Side-chain swaps in a minibinder against an antibiotic biosynthesis monooxygenase

The starting design is a 92-residue minibinder that lays its third and fourth helices across the strands of its target, an antibiotic biosynthesis monooxygenase from a Verrucomicrobiota bacterium. All structures and binding outcomes here are computed, and none has been measured.

Target sequence: MNPLLSQIRGQLPNETVPFGLLFQAKIIEGKRAAFIDAAHAAQEATEKEPGNIFYRFFWDAQDPLQYVLLEAWQDFGALVSHFETSHFSRFGEEVQSLREGSPTVEVLLDL

Starting design: SADEEFYRRMLRALRRVAAGDPAAVEEIRRLIRELGEGGDEAQVRFAERLLRSLYREATREEPDPKRLRLLVKALAAVVQYLREKYMARLAQ

Backbone model:
Amino acid sequence: MNPLLSQIRGQLPNETVPFGLLFQAKIIEGKRAAFIDAAHAAQEATEKEPGNIFYRFFWDAQDPLQYVLLEAWQDFGALVSHFETSHFSRFGEEVQSLREGSPTVEVLLDL
Amino acid sequence: SADEEFYRRMLRALRRVAAGDPAAVEEIRRLIRELGEGGDEAQVRFAERLLRSLYREATREEPDPKRLRLLVKALAAVVQYLREKYMARLAQ
């Protein structure tokens, strides 16, 4: 299993509860426009997935290079399916050179 | 602008929730339900759960400041999204 999926699963009481994810990262200066294009494509594709409740990128009000990705999923199986999509893989490849380091992730459980 | 004024008012109310103010909780709950009218119920429920989680953290004996900031950020993002959808429905 993907290490991130394992980390998230370990924070869930079972595979049927809905949950949220909050990712945060900083964009390399000068790369914001390219990131917006990639993020918009990821939003459009992910919002069509049956188990997706919410998936949007937001910018920090005080730092125009800091973003938040907020996700909500009906269950863990929906997230596993998301990780198997081509648009998930494409987004990961596209933004790897646009971010400063790796994103942080927080699991929003017991909502 | 009207958008900037909305954002400032919403964020101020969210910070009051994070300080343990139950009147602010009711204010945000009404806002979520108003903005969610005719929209996606799962997203409305997600917003309401975030609000409950924020208030629960805010009223703990020793609230975690990182957790409070995380929940404020998440809830603000969802409320802004619900508003965008609400405004789009009004434009139809």
């Amino acid at each position: 299993m993907n290490p991130l999926l394992s980390q998230i699963r370990g924070q869930l009481p079972n595979e049927t509860v809905p949950f949220g994810l909050l990712f945060q990262a900083k964009i390399i200066e000068g790369k914001r426009a390219a990131f917006i294009d990639a993020a918009h494509a990821a939003q459009e594709a992910t919002e069509k997935e049956p188990g997706n409740i919410f998936y949007r990128f937001f910018w920090d009000a005080q730092d125009p290079l800091q973003y938040v990705l907020l996700e909500a999923w009906q269950d863990f199986g929906a997230l596993v399916s998301h990780f198997e999509t081509s648009h998930f893989s494409r987004f990961g490849e596209e933004v790897q050179s646009l971010r400063e380091g790796s994103p942080t992730v927080e699991v929003l459980l017991d909502l | 602008s009207a958008d900037e004024e909305f954002y400032r008012r919403m964020l101020r109310a969210l910070r009051r929730v994070a300080a343990g103010d139950p009147a602010a909780v009711e204010e945000i709950r009404r806002l979520i339900r108003e903005l969610g009218e005719g929209g996606d119920e799962a997203q409305v429920r997600f917003a309401e759960r975030l609000l409950r989680s924020l208030y629960r953290e805010a009223t703990r004996e020793e609230p975690d400041p990182k957790r409070l900031r995380l929940l404020v950020k998440a809830l603000a993002a969802v409320v802004q999204y619900l508003r965008e959808k609400y405004m789009a429905r009004l434009a139809q």

On binder helix 3, Ala42 and Gln43 meet target Ile53, Phe46 rests against target Phe54, Leu70 and Ala72, and Arg56 pairs with target Asp110. Helix 4 runs from binder Leu70, beside target Glu106, to binder Tyr81 and Glu84, beside target Arg56. Each variant is made from, and compared with, the best design so far, called the parent sequence.

1. Is predicted binding gained or reduced with glutamate in place of binder Gln43 and histidine in place of Leu70? Gained. Gln43 hydrogen-bonds to the backbone of target Ile53, whereas Glu43 lies against target Phe54 and forms a salt bridge with target Arg56. His70 keeps leucine's contacts with target Leu22 and Glu106 but leaves Leu108. The new charge pair may help, as may a polar ring beside a glutamate, but their effects cannot be separated. Both swaps are carried forward.

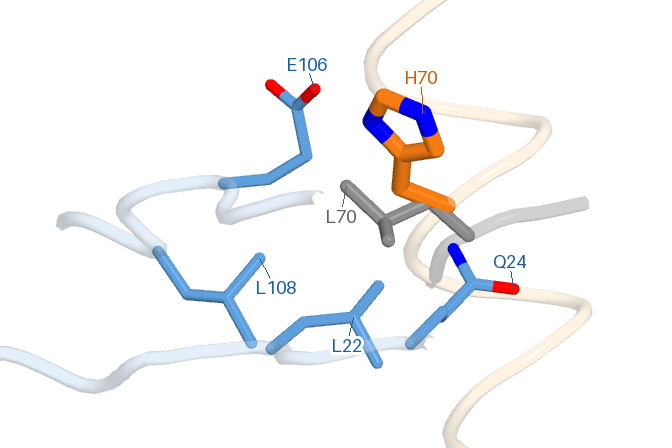
Histidine in place of binder Leu70, with the old side chain gray, the new one orange, and target Leu22, Gln24, Glu106 and Leu108 blue. Throughout, dashed lines are the polar contacts of just the one model drawn; the description keeps to bonds found in a majority of the models.

2. Does the variant with leucine in place of binder Tyr7 and phenylalanine in place of His70 gain or lose predicted affinity? It loses a great deal. In the parent sequence, Tyr7 touches target Ala61 and Gln62, and His70 touches target Leu22 and Glu106. The variant cannot be placed reliably, so its contacts are unknown. Each swap removes a polar group near a polar target residue, and either could be responsible.

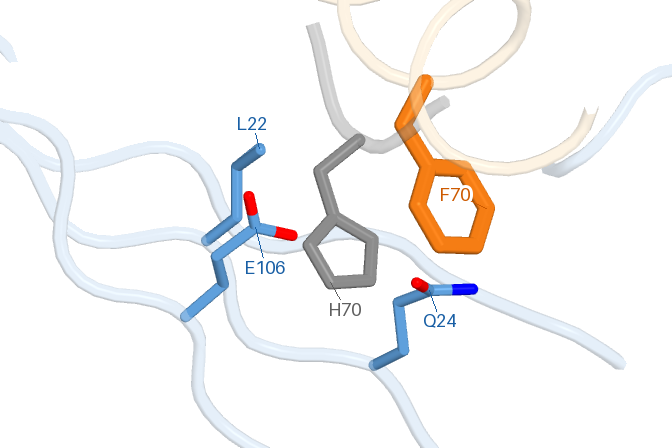
Phenylalanine in place of binder His70, with target Leu22, Gln24 and Glu106.

3. Is this binder improved by phenylalanine in place of both His70 and Val78? It appears not; predicted binding worsens sharply. Val78 normally sits against target Phe58, where a large ring may crowd the interface, though no dependable pose confirms this. Phe70 appears again, but still with a second swap that could share the blame.

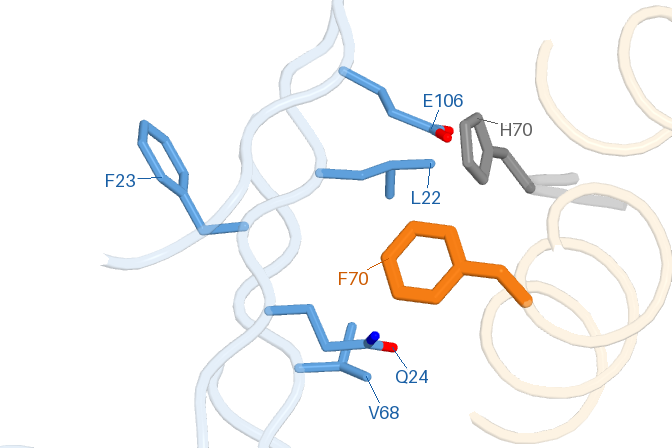
Phenylalanine in place of binder His70, with target Leu22, Phe23, Gln24, Val68 and Glu106.

4. Is modelled binding gained or reduced with glutamate in place of binder Arg12? Gained. Neither side chain at this helix 1 position steadily touches the target. Elsewhere, binder Glu43 moves its packing from target Arg56 to Phe58 while keeping its salt bridge, and binder Ala77 leaves that same ring. These contacts do not explain the gain. Glu12 joins the parent sequence.

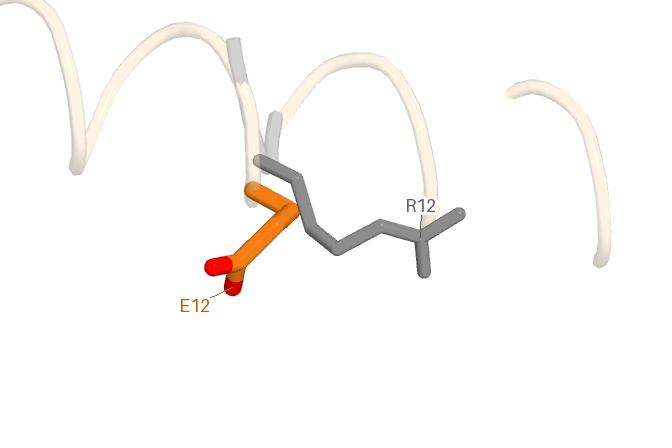
Glutamate in place of binder Arg12, with no target residue near enough to draw.

5. Does tyrosine in place of binder Arg60 raise or lower expected affinity? It lowers it greatly. This loop position has no lasting target contact before or after, yet the binder shifts. Its Arg67 and His70 gain polar links to target Glu106, while its Phe46 leaves target Leu111 and its Ser53 and Arg56 lose hydrogen bonds to the backbone of target Asp110. The harm therefore seems indirect.

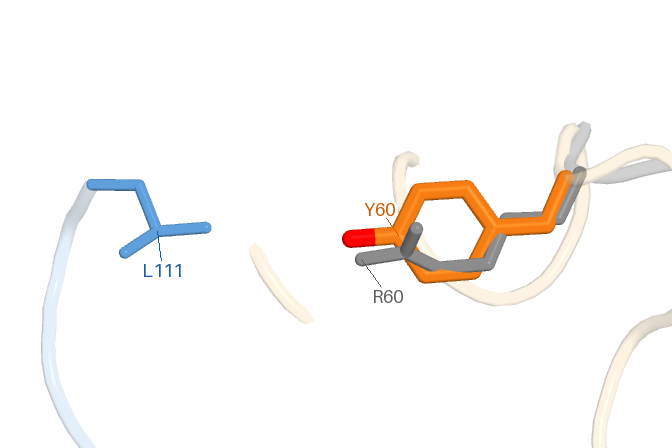
Tyrosine in place of binder Arg60, with target Leu111 and the old binder overlaid on the new pose.

6. Is the binder improved by aspartate in place of Glu43? It appears not; computed binding is far weaker, and the pose is uncertain. Glu43 pairs with target Arg56 and touches target Phe58. Aspartate keeps the charge but is one carbon shorter than both glutamate and the original glutamine, which suggests that reach matters here.

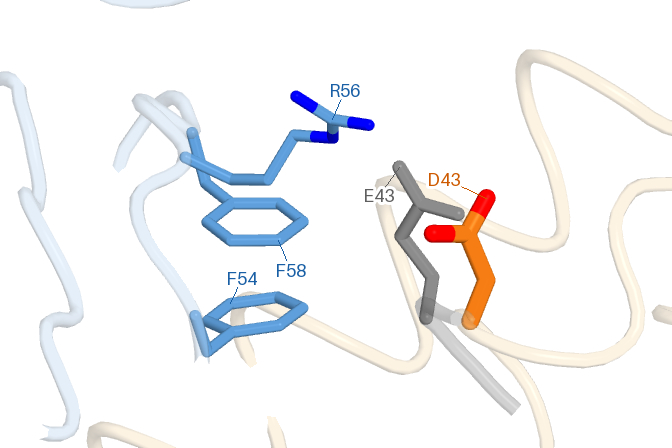
Aspartate in place of binder Glu43, overlaid on the parent pose, with target Phe54, Arg56 and Phe58.

7. Is predicted binding gained or reduced with glutamate in place of binder Tyr81? Greatly reduced. Tyr81, on helix 4, rests against target Phe58, and the variant finds no convincing position. Trading an aromatic ring for a charge probably removes useful packing against that nonpolar side chain.

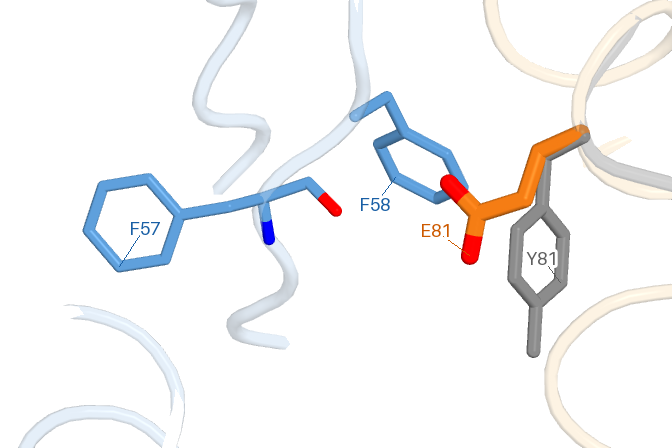
Glutamate in place of binder Tyr81, overlaid on the parent pose, with target Phe57 and Phe58.

8. Does the variant with glutamate in place of binder Arg56 and leucine in place of Val78 gain or lose modelled affinity? It loses heavily. Binder Arg56 hydrogen-bonds to the backbone of target Asp110, whereas Glu56 finds no steady partner. Leu78 keeps valine's contact with target Phe58 and adds target Leu70, and the binder shifts. An acid may be unwelcome near target Asp110, but the bulkier leucine could also contribute.

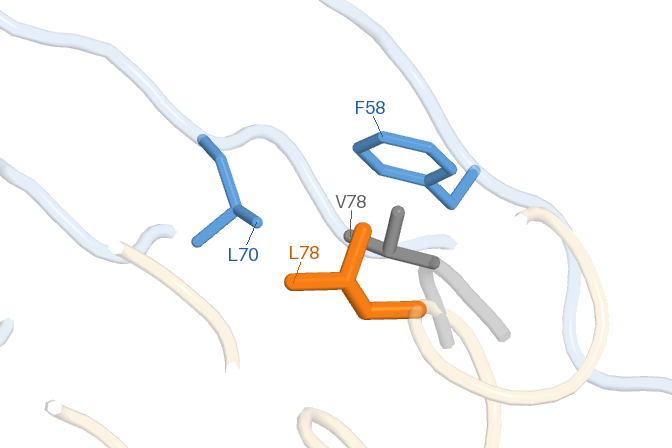
Leucine in place of binder Val78, with target Phe58 and Leu70.

9. Is this binder improved by glycine in place of Arg67? It appears not; predicted binding falls steeply, with no trustworthy pose. Arg67 hydrogen-bonds to the backbone of target Leu109. Glycine has no side chain to reach that far, and its flexibility may also loosen helix 4.

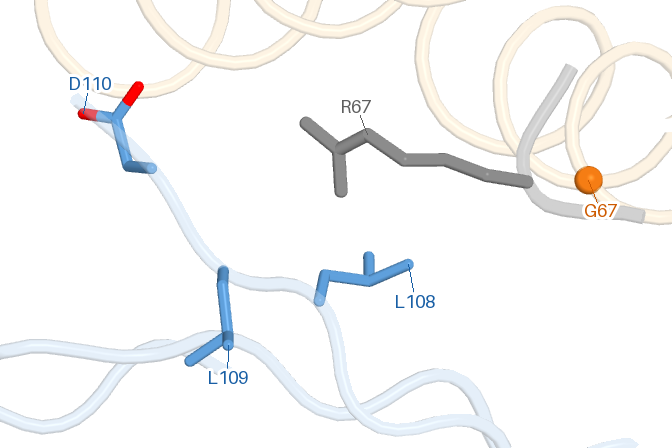
Glycine in place of binder Arg67, with target Leu108, Leu109 and Asp110.

10. Is computed binding gained or reduced with alanine in place of binder Leu71 and leucine in place of Val78? Reduced, by a wide margin. Leu71 only grazes target Leu108 and Leu111, while Val78 meets target Phe58. The variant's placement is unresolved, but shrinking one side chain and enlarging the other may upset how helix 4 sits.

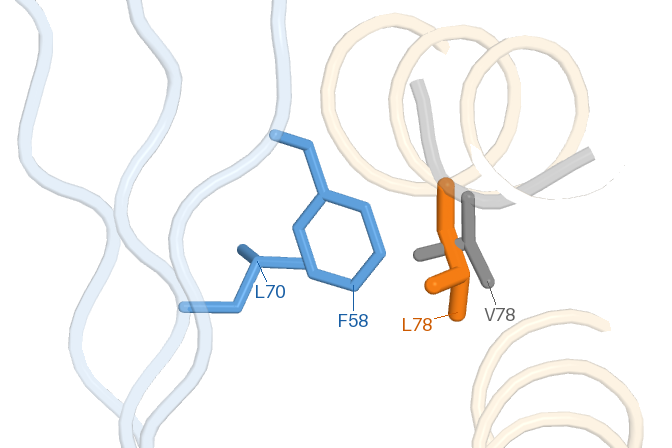
Leucine in place of binder Val78, overlaid on the parent pose, with target Phe58 and Leu70.

11. Does the variant with leucine in place of binder Phe46 and aspartate in place of Leu71 gain or lose expected affinity? It loses a great deal and has no clear pose. Phe46 spans target Phe54, Leu70, Ala72 and Leu111, a patch that leucine may fill less well. Asp71 would bring a charge near target Leu108 and Leu111. Either could account for the loss.

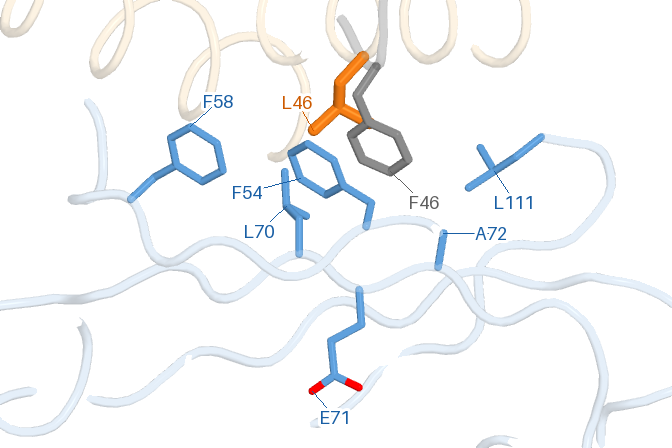
Leucine in place of binder Phe46, overlaid on the parent pose, with target Phe54, Leu70, Ala72 and Leu111.

12. Is the binder improved by arginine in place of Lys66 and glutamate in place of Ala77? It appears not; modelled binding is much worse, and the pose moves. Lys66 forms a salt bridge with target Glu106 that Arg66 does not keep. Glu77 touches target Val68, as alanine does, but brings its negative charge close to target Asp60. Lost attraction and new repulsion are both plausible causes.

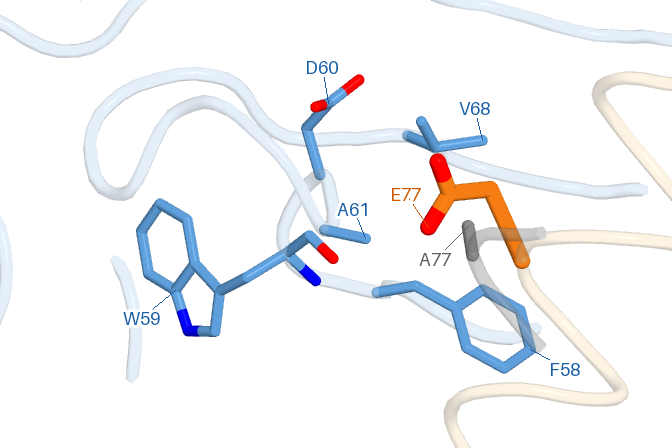
Glutamate in place of binder Ala77, with target Phe58, Asp60 and Val68.

13. Is predicted binding gained or reduced with tyrosine in place of binder Arg49? Sharply reduced. Arg49, on helix 3, hydrogen-bonds to the backbone of target Leu111. The variant's contacts cannot be established, but a rigid, neutral ring probably suits this end of the target chain less well than a flexible, positive side chain.

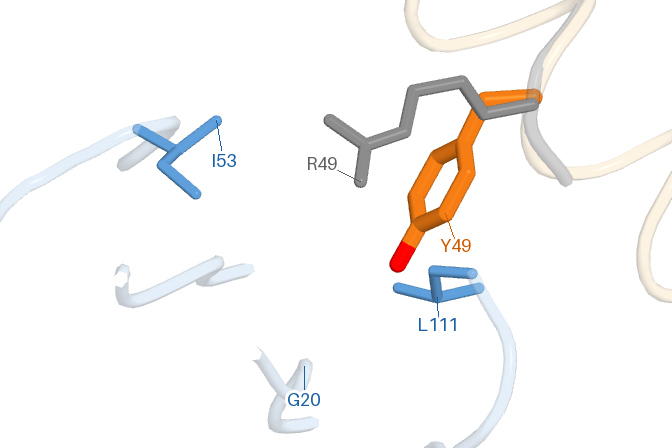
Tyrosine in place of binder Arg49, overlaid on the parent pose, with target Gly20, Ile53 and Leu111.

14. Does the variant with lysine in place of binder Phe46 and leucine in place of Tyr81 gain or lose computed affinity? It loses heavily, and no reliable arrangement emerges. Lysine would put a charge into the nonpolar patch around target Phe54 and Leu70, while leucine removes the ring lying against target Phe58. The cost of each is unknown.

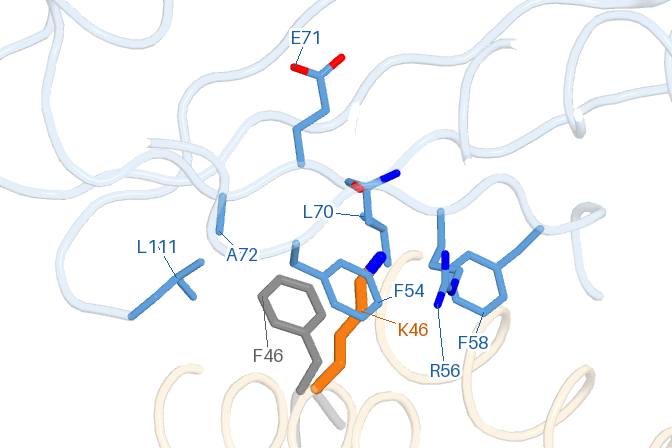
Lysine in place of binder Phe46, overlaid on the parent pose, with target Phe54, Arg56, Leu70 and Leu111.

15. Is this binder improved by methionine in place of Leu11 and isoleucine in place of Ser53? It appears so; predicted binding strengthens. Leu11 touches target Gln62, whereas Met11 has no regular target contact. Binder Ile53 gives up serine's hydrogen bond to the backbone of target Asp110 and settles against target Leu108, which binder Phe46 now reaches too. Added nonpolar packing is a likely reason, though neither swap is tested alone. Both are kept.

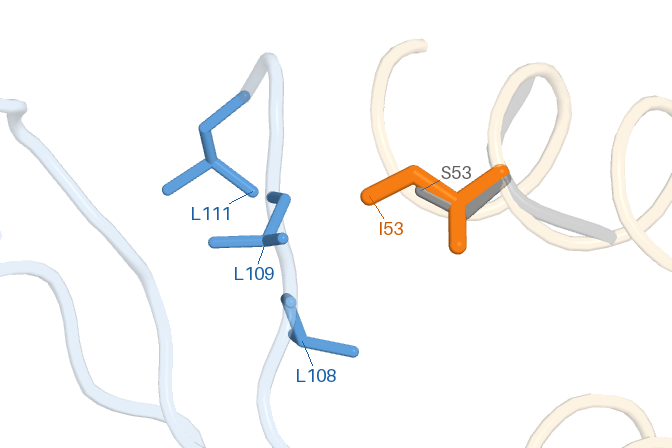
Isoleucine in place of binder Ser53, with target Leu108, Leu109 and Leu111 and the old binder overlaid on the new pose.

16. Is modelled binding gained or reduced with leucine in place of binder Arg67 and threonine in place of Val78? Greatly reduced, with the pose left in doubt. In the parent sequence, Arg67 now pairs with target Glu106 and hydrogen-bonds to the backbone of target Val107, and a leucine side chain can do neither. Threonine matches valine's shape but would set a hydroxyl near target Phe58. Both may carry a cost.

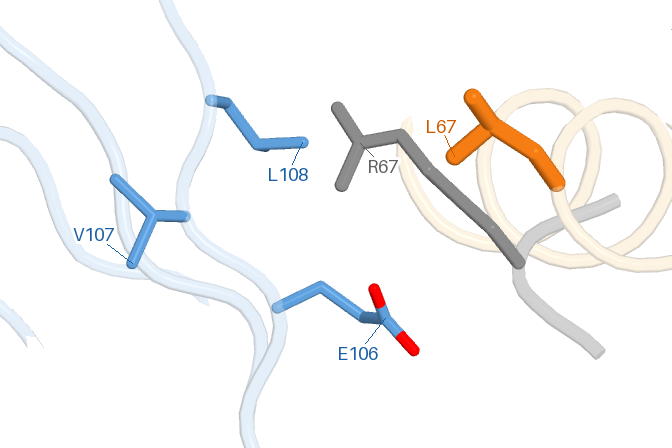
Leucine in place of binder Arg67, with target Glu106, Val107 and Leu108.

The best design overall is variant 15, which carries Met11, Glu12, Glu43, Ile53 and His70 and is predicted to bind far better than the starting design.

Final sequence: SADEEFYRRMMEALRRVAAGDPAAVEEIRRLIRELGEGGDEAEVRFAERLLRILYREATREEPDPKRLRHLVKALAAVVQYLREKYMARLAQ

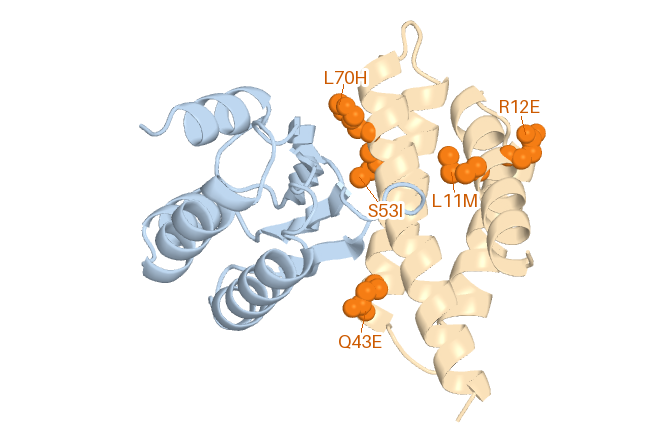
The whole final complex, with the target pale blue, the binder pale orange and the side chains that differ from the start as orange spheres.

Against this target, the predictions favor a nonpolar center on binder helices 3 and 4. Aromatic Phe46 covers target Phe54, Leu70, Leu108 and Leu111, supported by binder Leu50 and Ile53. The binder's small Ala74 and Ala77 fit against target Leu22 and Val68, and its Val78 and aromatic Tyr81 meet target Phe58.

Around that center, they favor polar side chains with enough reach: binder Glu43 for target Arg56, binder Arg67 and His70 for target Glu106, binder Arg49 and Arg56 for the target's last residues, and binder Tyr7 for target Gln62. Binder Glu12 and Arg60 are also preferred, although neither holds the target directly.

Single swaps argue against shortening binder Glu43, making Tyr81 acidic, cutting Arg67 to glycine, or putting tyrosine at 49 or 60. Paired swaps suggest, less firmly, keeping the ring at binder position 46 and valine at 78, and avoiding phenylalanine at 70, charges in the nonpolar center, and acids near target Asp60 or Asp110.